Our starting design was a 64-residue minibinder, largely made of three helices, that lay across a surface of helices and loop on ribosomal protein uL22 from Planctomycetota.

The target sequence, possibly one domain of the protein, was: MNGFEWCAKHRFARISPSKVRLVMDLVRGRPCDEALELLRFNRRRAAGMIGRVIKSAMASADEAEANMRNLYISEARVDSGPAYPRWRPKDRGRAHPILKRTSHIFIGVTDK

The starting binder was: DEEEEEELLKGIDKLSDESVEGNIRFLRAAVEVAREKGASPSMIREFERQFEAYLQEREARAQQ

Co-folded model of the target and the binder:
Amino acid sequence: MNGFEWCAKHRFARISPSKVRLVMDLVRGRPCDEALELLRFNRRRAAGMIGRVIKSAMASADEAEANMRNLYISEARVDSGPAYPRWRPKDRGRAHPILKRTSHIFIGVTDK
Amino acid sequence: DEEEEEELLKGIDKLSDESVEGNIRFLRAAVEVAREKGASPSMIREFERQFEAYLQEREARAQQ
């Protein structure tokens, strides 16, 4: 990689990696403006979260005076985060935790 | 998971025309990517269900 890359992260996102991964596959490699337009009206939580991370990476690039016209998503990666328990009101004889998965969302953009 | 999928199928008739069109663009691309990447058949079917629901809504509006 020869060019400058600007990154943004959303660690411990309260959403499962599988829900994030498809949207990441959808936006990977696209120009940033095209990716944001594609996500704009979608009601999935993953689309909203990823859109915000893309905008954060773009803001970093803008601050560094990157060529915003040529900015594209060069890296889109999701890792599994910790699972945490969530307790539901009782509908059975015993309380059982429900494990909620989390994700670490990483977006890199470049103008090269 | 399944609850979000059911919620995504609700209220399509209440969305703006622009939102319906935007979701059609998203879902068309999502189905294409899912097939290209070899996503599970159940995931592809879920996106196809949503895509068809939005196409039906667009068609219904065109008939009004």

Every structure and outcome here came from computation, so the effects on binding are presumably fair estimates, but none was measured.

The binder's first helix put Asp1 and Glu4 by the target's Lys19, and Leu8 against its Arg43 and Arg44. The second helix laid Glu18, Ser19 and Asn23 along the target's Phe41, while Phe26 nestled among the target's Leu26, Leu39, Asn42 and Arg44. The third brought Glu46, Phe47 and Gln50 up to that same arginine. Each mutant was made from the best design to date, which we will call the parent sequence.

Following p.Leu15Asn/p.Ala30Leu, the binder was predicted to hold the target more weakly. Leu15, in a binder loop, had rested on the target's Arg43. The mutant sat in a different pose, with Asn15 at the target's Asp79 and Ser80, and Leu30 in the second helix without a steady partner. Losing a nonpolar loop contact may have mattered, but the substitutions were not separated.

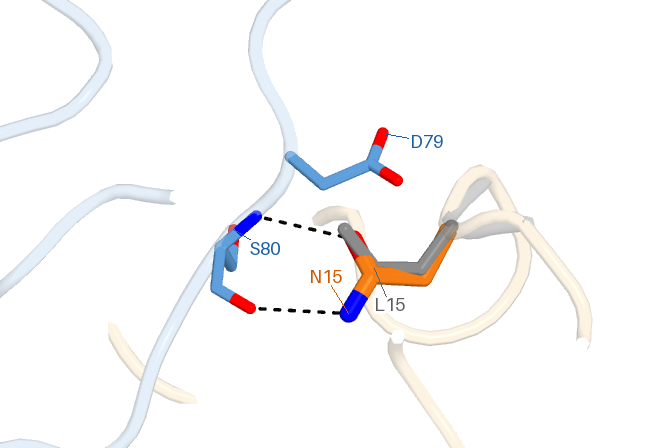
Here p.Leu15Asn is shown by the target's Asp79 and Ser80, with the old binder laid onto the new pose, the old side chain gray, the new one orange and target residues blue. Dashes in these pictures mark polar contacts in a single prediction; the discussion ignores those that don't recur across predictions.

Relative to the parent sequence, p.Leu8Trp/p.Gly22Ile made a far poorer predicted binder. Leu8 had packed on the target's Arg43 and Arg44 and hydrogen-bonded to Arg43 through its backbone. The pose changed again: Trp8 only grazed the target's Leu99, and Ile22 met its Arg11 and Phe12, away from Phe41. Perhaps the original arrangement had no room for the added bulk.

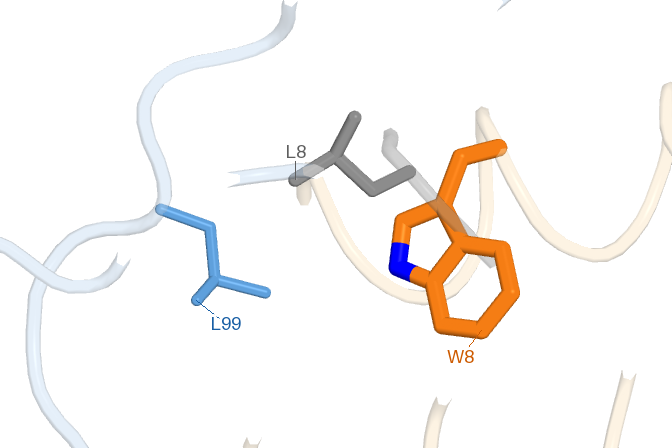
This overlay shows p.Leu8Trp with the target's Leu99.

The single substitution p.Leu8Phe produced much looser binding in the model. Phe8 kept leucine's contacts, but elsewhere the binder's Asp1, Asn23 and Met43 lost contacts with the target's Lys19, Asn42 and Leu22, respectively. A rigid ring, we might infer, fitted less well than leucine and disturbed the wider interface.

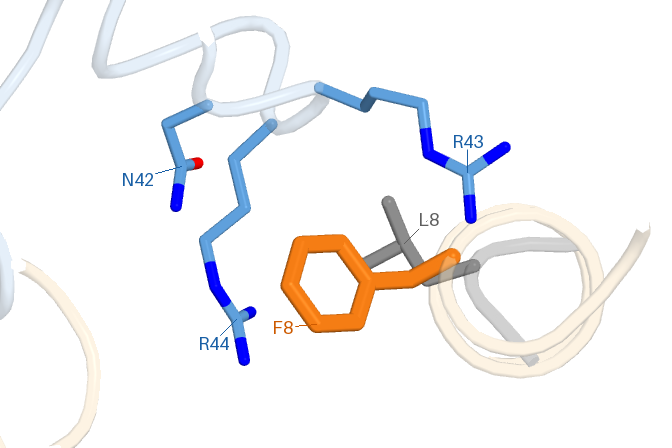
Here is p.Leu8Phe beside the target's Asn42, Arg43 and Arg44.

With p.Glu4Gln/p.Gln50Ala, predicted binding went sharply down. Glu4 had formed a salt bridge with the target's Lys19 and a hydrogen bond to its Arg45 backbone, while Gln50 had hydrogen-bonded to its Arg44. Both replacements barely reached those partners. Removing a charge and a polar group probably suited this basic surface badly, though we could not divide the blame.

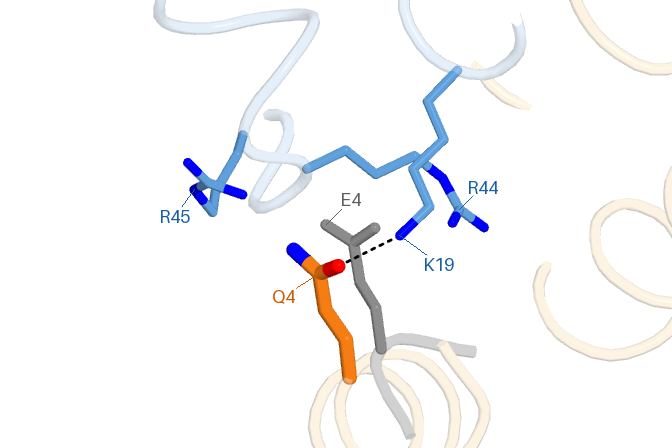
We see p.Glu4Gln with the target's Lys19, Arg44 and Arg45.

Following p.Ser19Ala/p.Ala30Leu, the binder was expected to bind more strongly, and this mutant became the parent sequence. Ala19 rested on the target's Phe41, as serine had. Where Ala30 had only brushed the target's Leu26, Leu30 packed on its Leu22. The binder's Phe26 also gained the target's Leu38, although Glu4 lost its salt bridge. Fuller hydrophobic packing and alanine's liking for helices were both plausible reasons. Notice that Leu30 had fared differently alongside Asn15, so its company mattered.

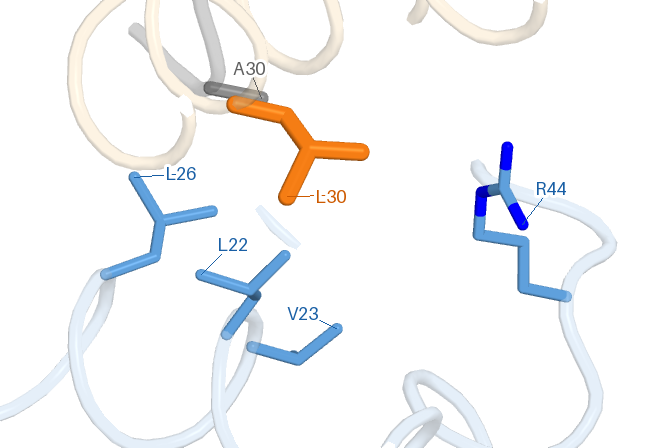
This is p.Ala30Leu among the target's Leu22, Val23, Leu26 and Arg44.

Against this new parent sequence, p.Leu8Tyr/p.Val33Ala gave a much poorer binder in the prediction. Tyr8 still packed on the target's Arg43 and Arg44, but exchanged the backbone hydrogen bond for a bond to its Asn42. Ala33, in the second helix, lost valine's packing on the target's Asp25 and Leu26. Either another ring at position 8 or the shortened side chain could have been responsible.

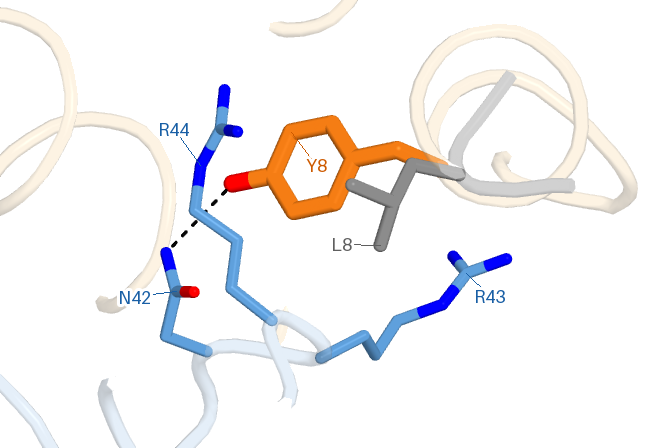
Here p.Leu8Tyr appears with the target's Asn42, Arg43 and Arg44.

The pair p.Asn23Ser/p.Met43Arg produced looser computed binding. Asn23 had hydrogen-bonded to the target's Phe41 backbone and Asn42, and the shorter serine made neither bond. In the third helix, Arg43 touched the target only lightly, as methionine had, but brought a positive charge near the target's Lys19. Both changes were chemically reasonable suspects.

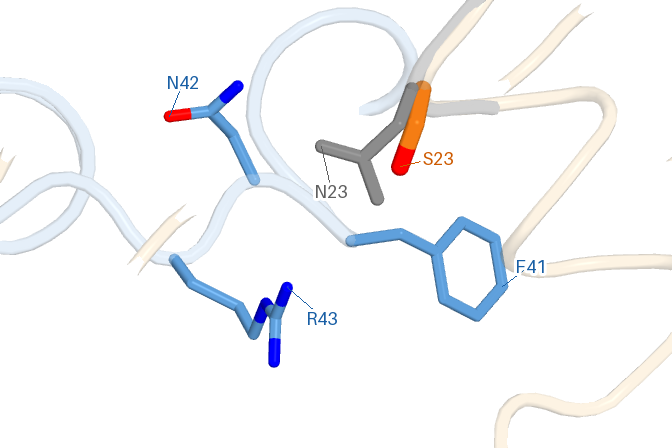
The view shows p.Asn23Ser by the target's Phe41, Asn42 and Arg43.

With p.Leu8Glu/p.Leu15Glu, binding was predicted to fall. Binder position 15, which had no steady contact in this parent sequence, gained a salt bridge with the target's Arg43. Glu8, however, lost all of leucine's contacts, and the binder's Glu4, Phe26 and Tyr54 lost contacts too. Apparently a new charge pair could not replace leucine's fit against the arginines' long hydrocarbon stems.

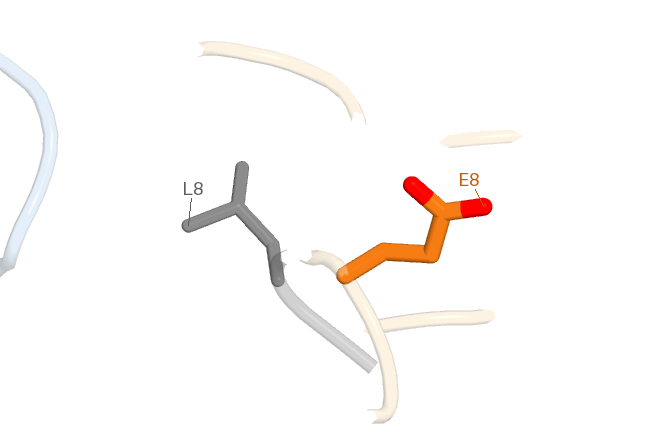
This overlay shows p.Leu8Glu, with no target residue near enough to draw.

Following p.Asp1Tyr, the modelled binder bound more weakly. At the binder's tip, Asp1 had only grazed the target's Lys19, and Tyr1 did no more than graze its Lys19, Arg86 and Lys100. Meanwhile the binder's Glu4 lost its hydrogen bond to the target's Arg45 backbone, so the ring may have unsettled the start of the first helix.

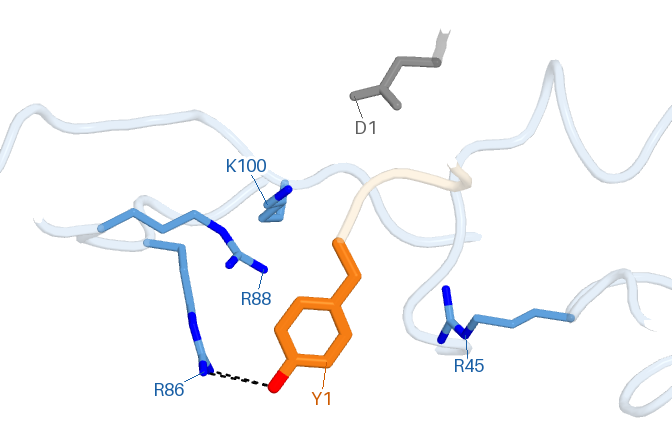
This overlay shows p.Asp1Tyr with the target's Arg45, Arg86, Arg88 and Lys100.

Relative to the parent sequence, p.Glu18Met made a far poorer predicted binder. Glu18 had packed on the target's Phe41, but the mutant could not be placed on the target with confidence, leaving no contacts to explain the result. Losing an acid near the target's Arg40 was one possible cause.

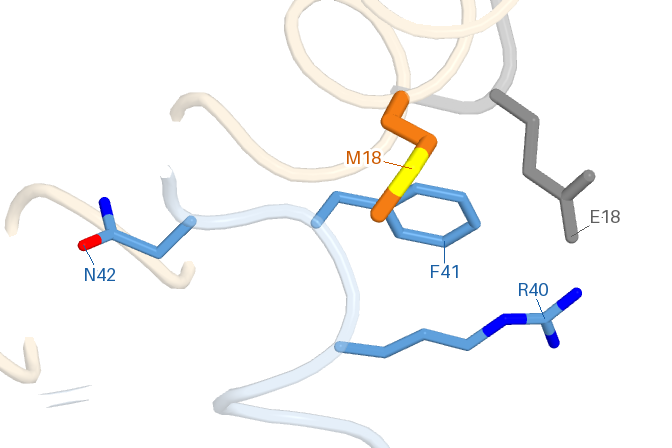
Here p.Glu18Met is laid onto the earlier pose, by the target's Arg40, Phe41 and Asn42.

The substitution p.Leu30Trp produced far looser predicted binding. Leucine had packed on the target's Leu22. Tryptophan did so too, hydrogen-bonded to that residue's backbone, and reached the target's Val23 and Arg44. The added contacts did not account for the decline, although the large ring may have been hard to accommodate.

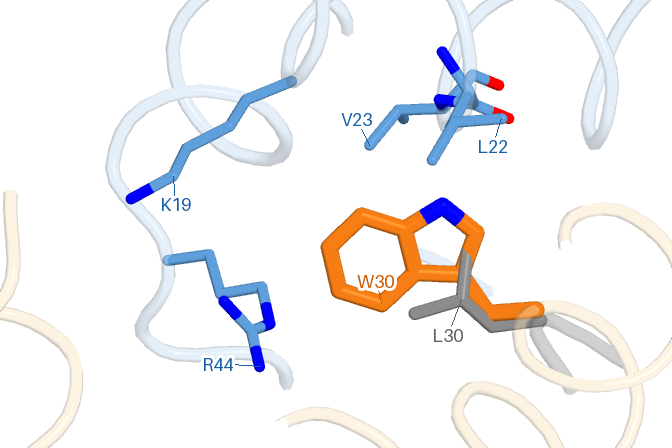
We see p.Leu30Trp among the target's Lys19, Leu22, Val23 and Arg44.

With p.Ala19Leu, expected binding dropped steeply. Leu19 lay on the target's Phe41 just as alanine had, and the binder even gained some packing elsewhere. Again the contacts offered little explanation. Since serine and alanine had both been accommodated, this close approach to the ring perhaps required a small side chain.

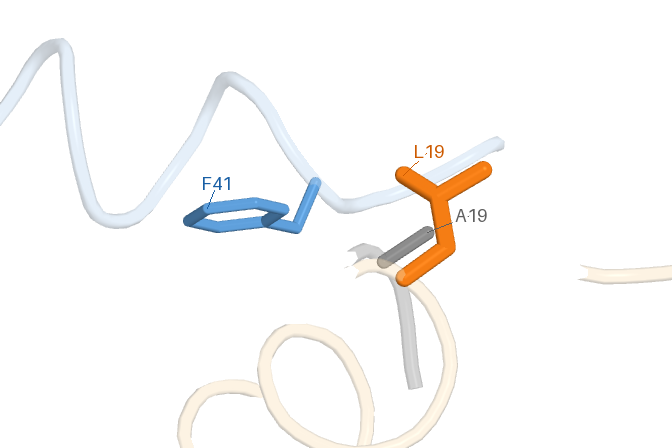
This is p.Ala19Leu against the target's Phe41.

Following p.Asp1Gly, the binder was predicted to bind about as strongly as before, and the parent sequence was kept. Glycine, like aspartate, hardly touched the target's Lys19. The terminal acid therefore seemed dispensable, suggesting that tyrosine's trouble had come from its bulk.

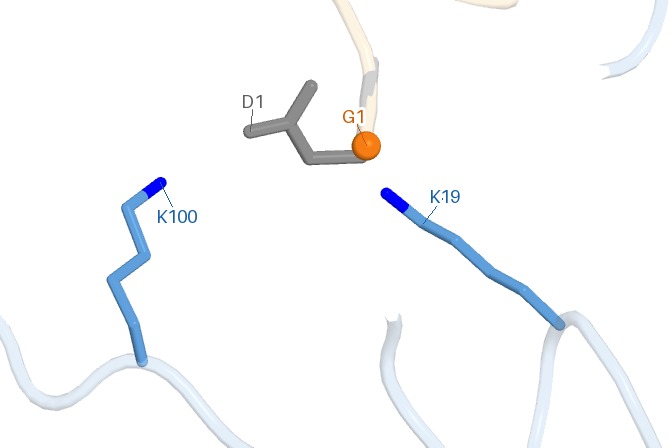
Here is p.Asp1Gly with the target's Lys19 and Lys100.

Compared with the parent sequence, p.Val33Asp/p.Gln56Arg made a much poorer binder in the model. Asp33 kept valine's contact with the target's Leu26, but placed a negative charge beside its Asp25. The pose shifted, and the binder's Phe47 came off the target's Arg44. Position 56, in the third helix, had no steady contact before or after, making repulsion at position 33 the likelier, though unproven, cause.

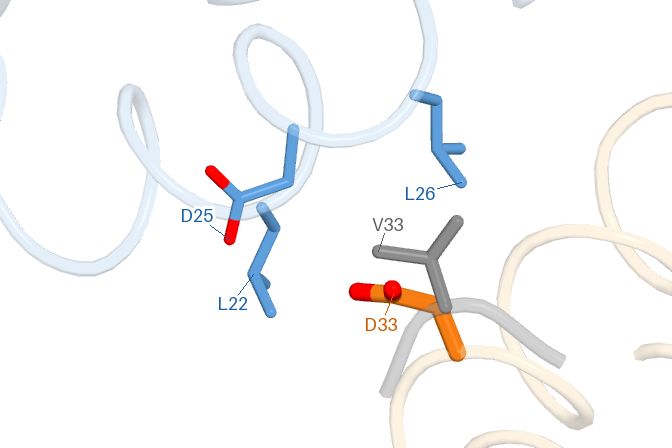
The view shows p.Val33Asp near the target's Leu22, Asp25 and Leu26.

The pair p.Lys10Trp/p.Phe26Ile produced looser predicted binding. In the binder's loop, Trp10 preserved the backbone hydrogen bond to the target's Arg43. Ile26 retained most of phenylalanine's partners but no longer reached the target's Arg44, and the binder's Leu30 moved from the target's Leu22 to its Val23 and Leu26. The ring may have filled this hollow better, although it was never changed alone.

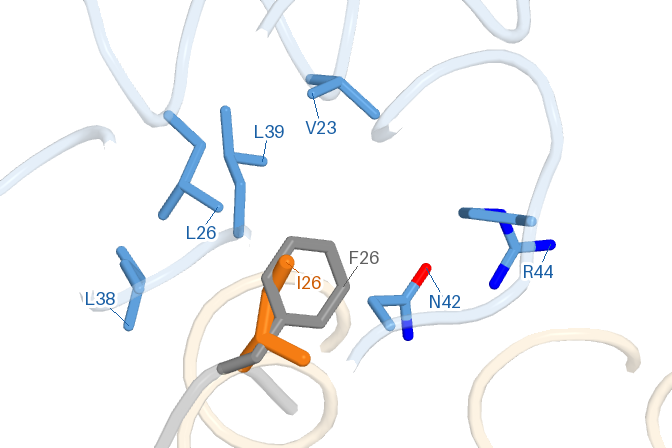
Here p.Phe26Ile sits among the target's Val23, Leu26, Leu38, Leu39, Asn42 and Arg44.

With p.Gln50Glu, predicted binding went up, and this mutant became the parent sequence. Glutamine had hydrogen-bonded to the target's Arg44. Glutamate, nearly the same shape, formed a salt bridge there and a hydrogen bond to the target's Asn42. The binder's Glu46 also paired with the target's Lys19, while Glu5 and Tyr54 lost their bonds to the target's Arg44 and Arg43. Adding charge where the geometry already fitted was the likely benefit.

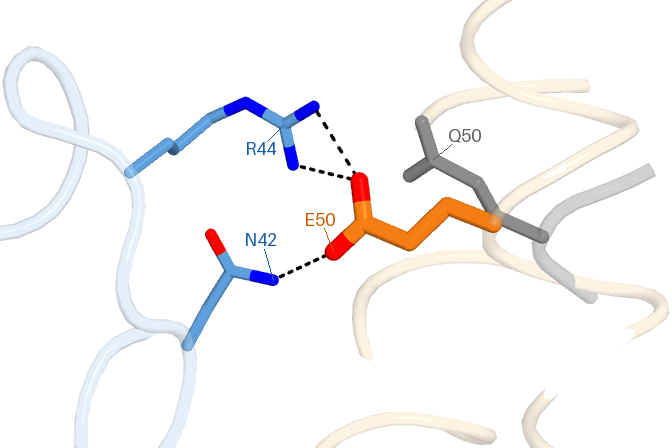
This is p.Gln50Glu beside the target's Asn42 and Arg44.

Following p.Glu5Asn/p.Glu36Ala, the binder was expected to bind about as well as before, so neither substitution was kept. These binder glutamates, in the first and second helices, had no steady target contacts. Asn5 merely brushed the target's Lys19, Ala36 found no partner, and the binder's Glu46 lost its salt bridge at no evident cost.

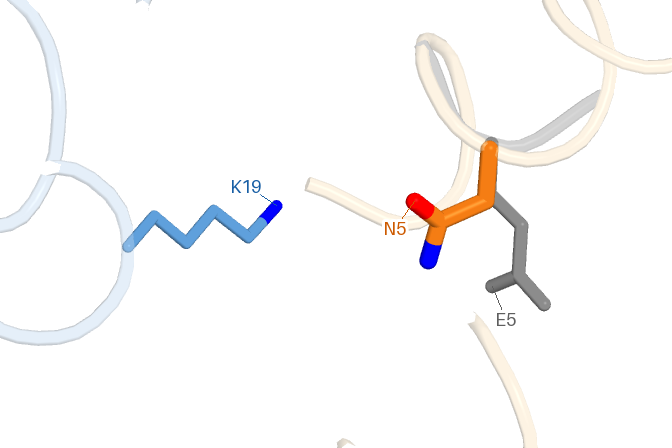
We see p.Glu5Asn with the target's Lys19.

The best design overall thus carried p.Ser19Ala/p.Ala30Leu/p.Gln50Glu. It was predicted to bind far better than the starting design, with a confidently modelled interface.

Its sequence was: DEEEEEELLKGIDKLSDEAVEGNIRFLRALVEVAREKGASPSMIREFEREFEAYLQEREARAQQ

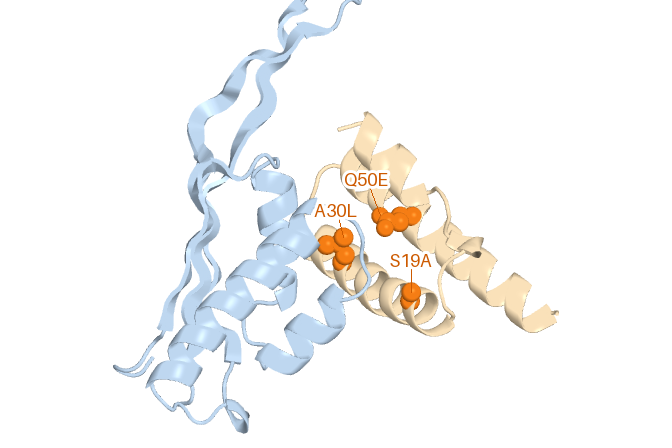
The whole final complex shows the target in pale blue, the binder in pale orange and the side chains that differ from the start as orange spheres.

So what did this target want? The predictions favored a hydrophobic center, with the binder's Phe26, Leu30, Val33 and Phe47 covering the patch around the target's Leu22, Val23, Leu26, Leu38 and Leu39. Along the target's loop, they favored leucine at binder position 8 against Arg43 and Arg44, a small residue at position 19 against Phe41, and an asparagine at position 23 long enough to make hydrogen bonds.

They also favored well-placed acids: the binder's Glu50 at the target's Arg44, Glu18 at its Arg40, and probably Glu4 at its Arg45. The acids at binder positions 1, 5 and 36 seemed to matter little. They argued against rings at positions 1 and 8, tryptophan at 30 and leucine at 19. Less certainly, because these came in pairs, they disfavored an acid at position 8 or opposite the target's Asp25, and an arginine near its Lys19. Overall, the predictions favored side chains matched to each site in size and charge over those that simply touched more of the target.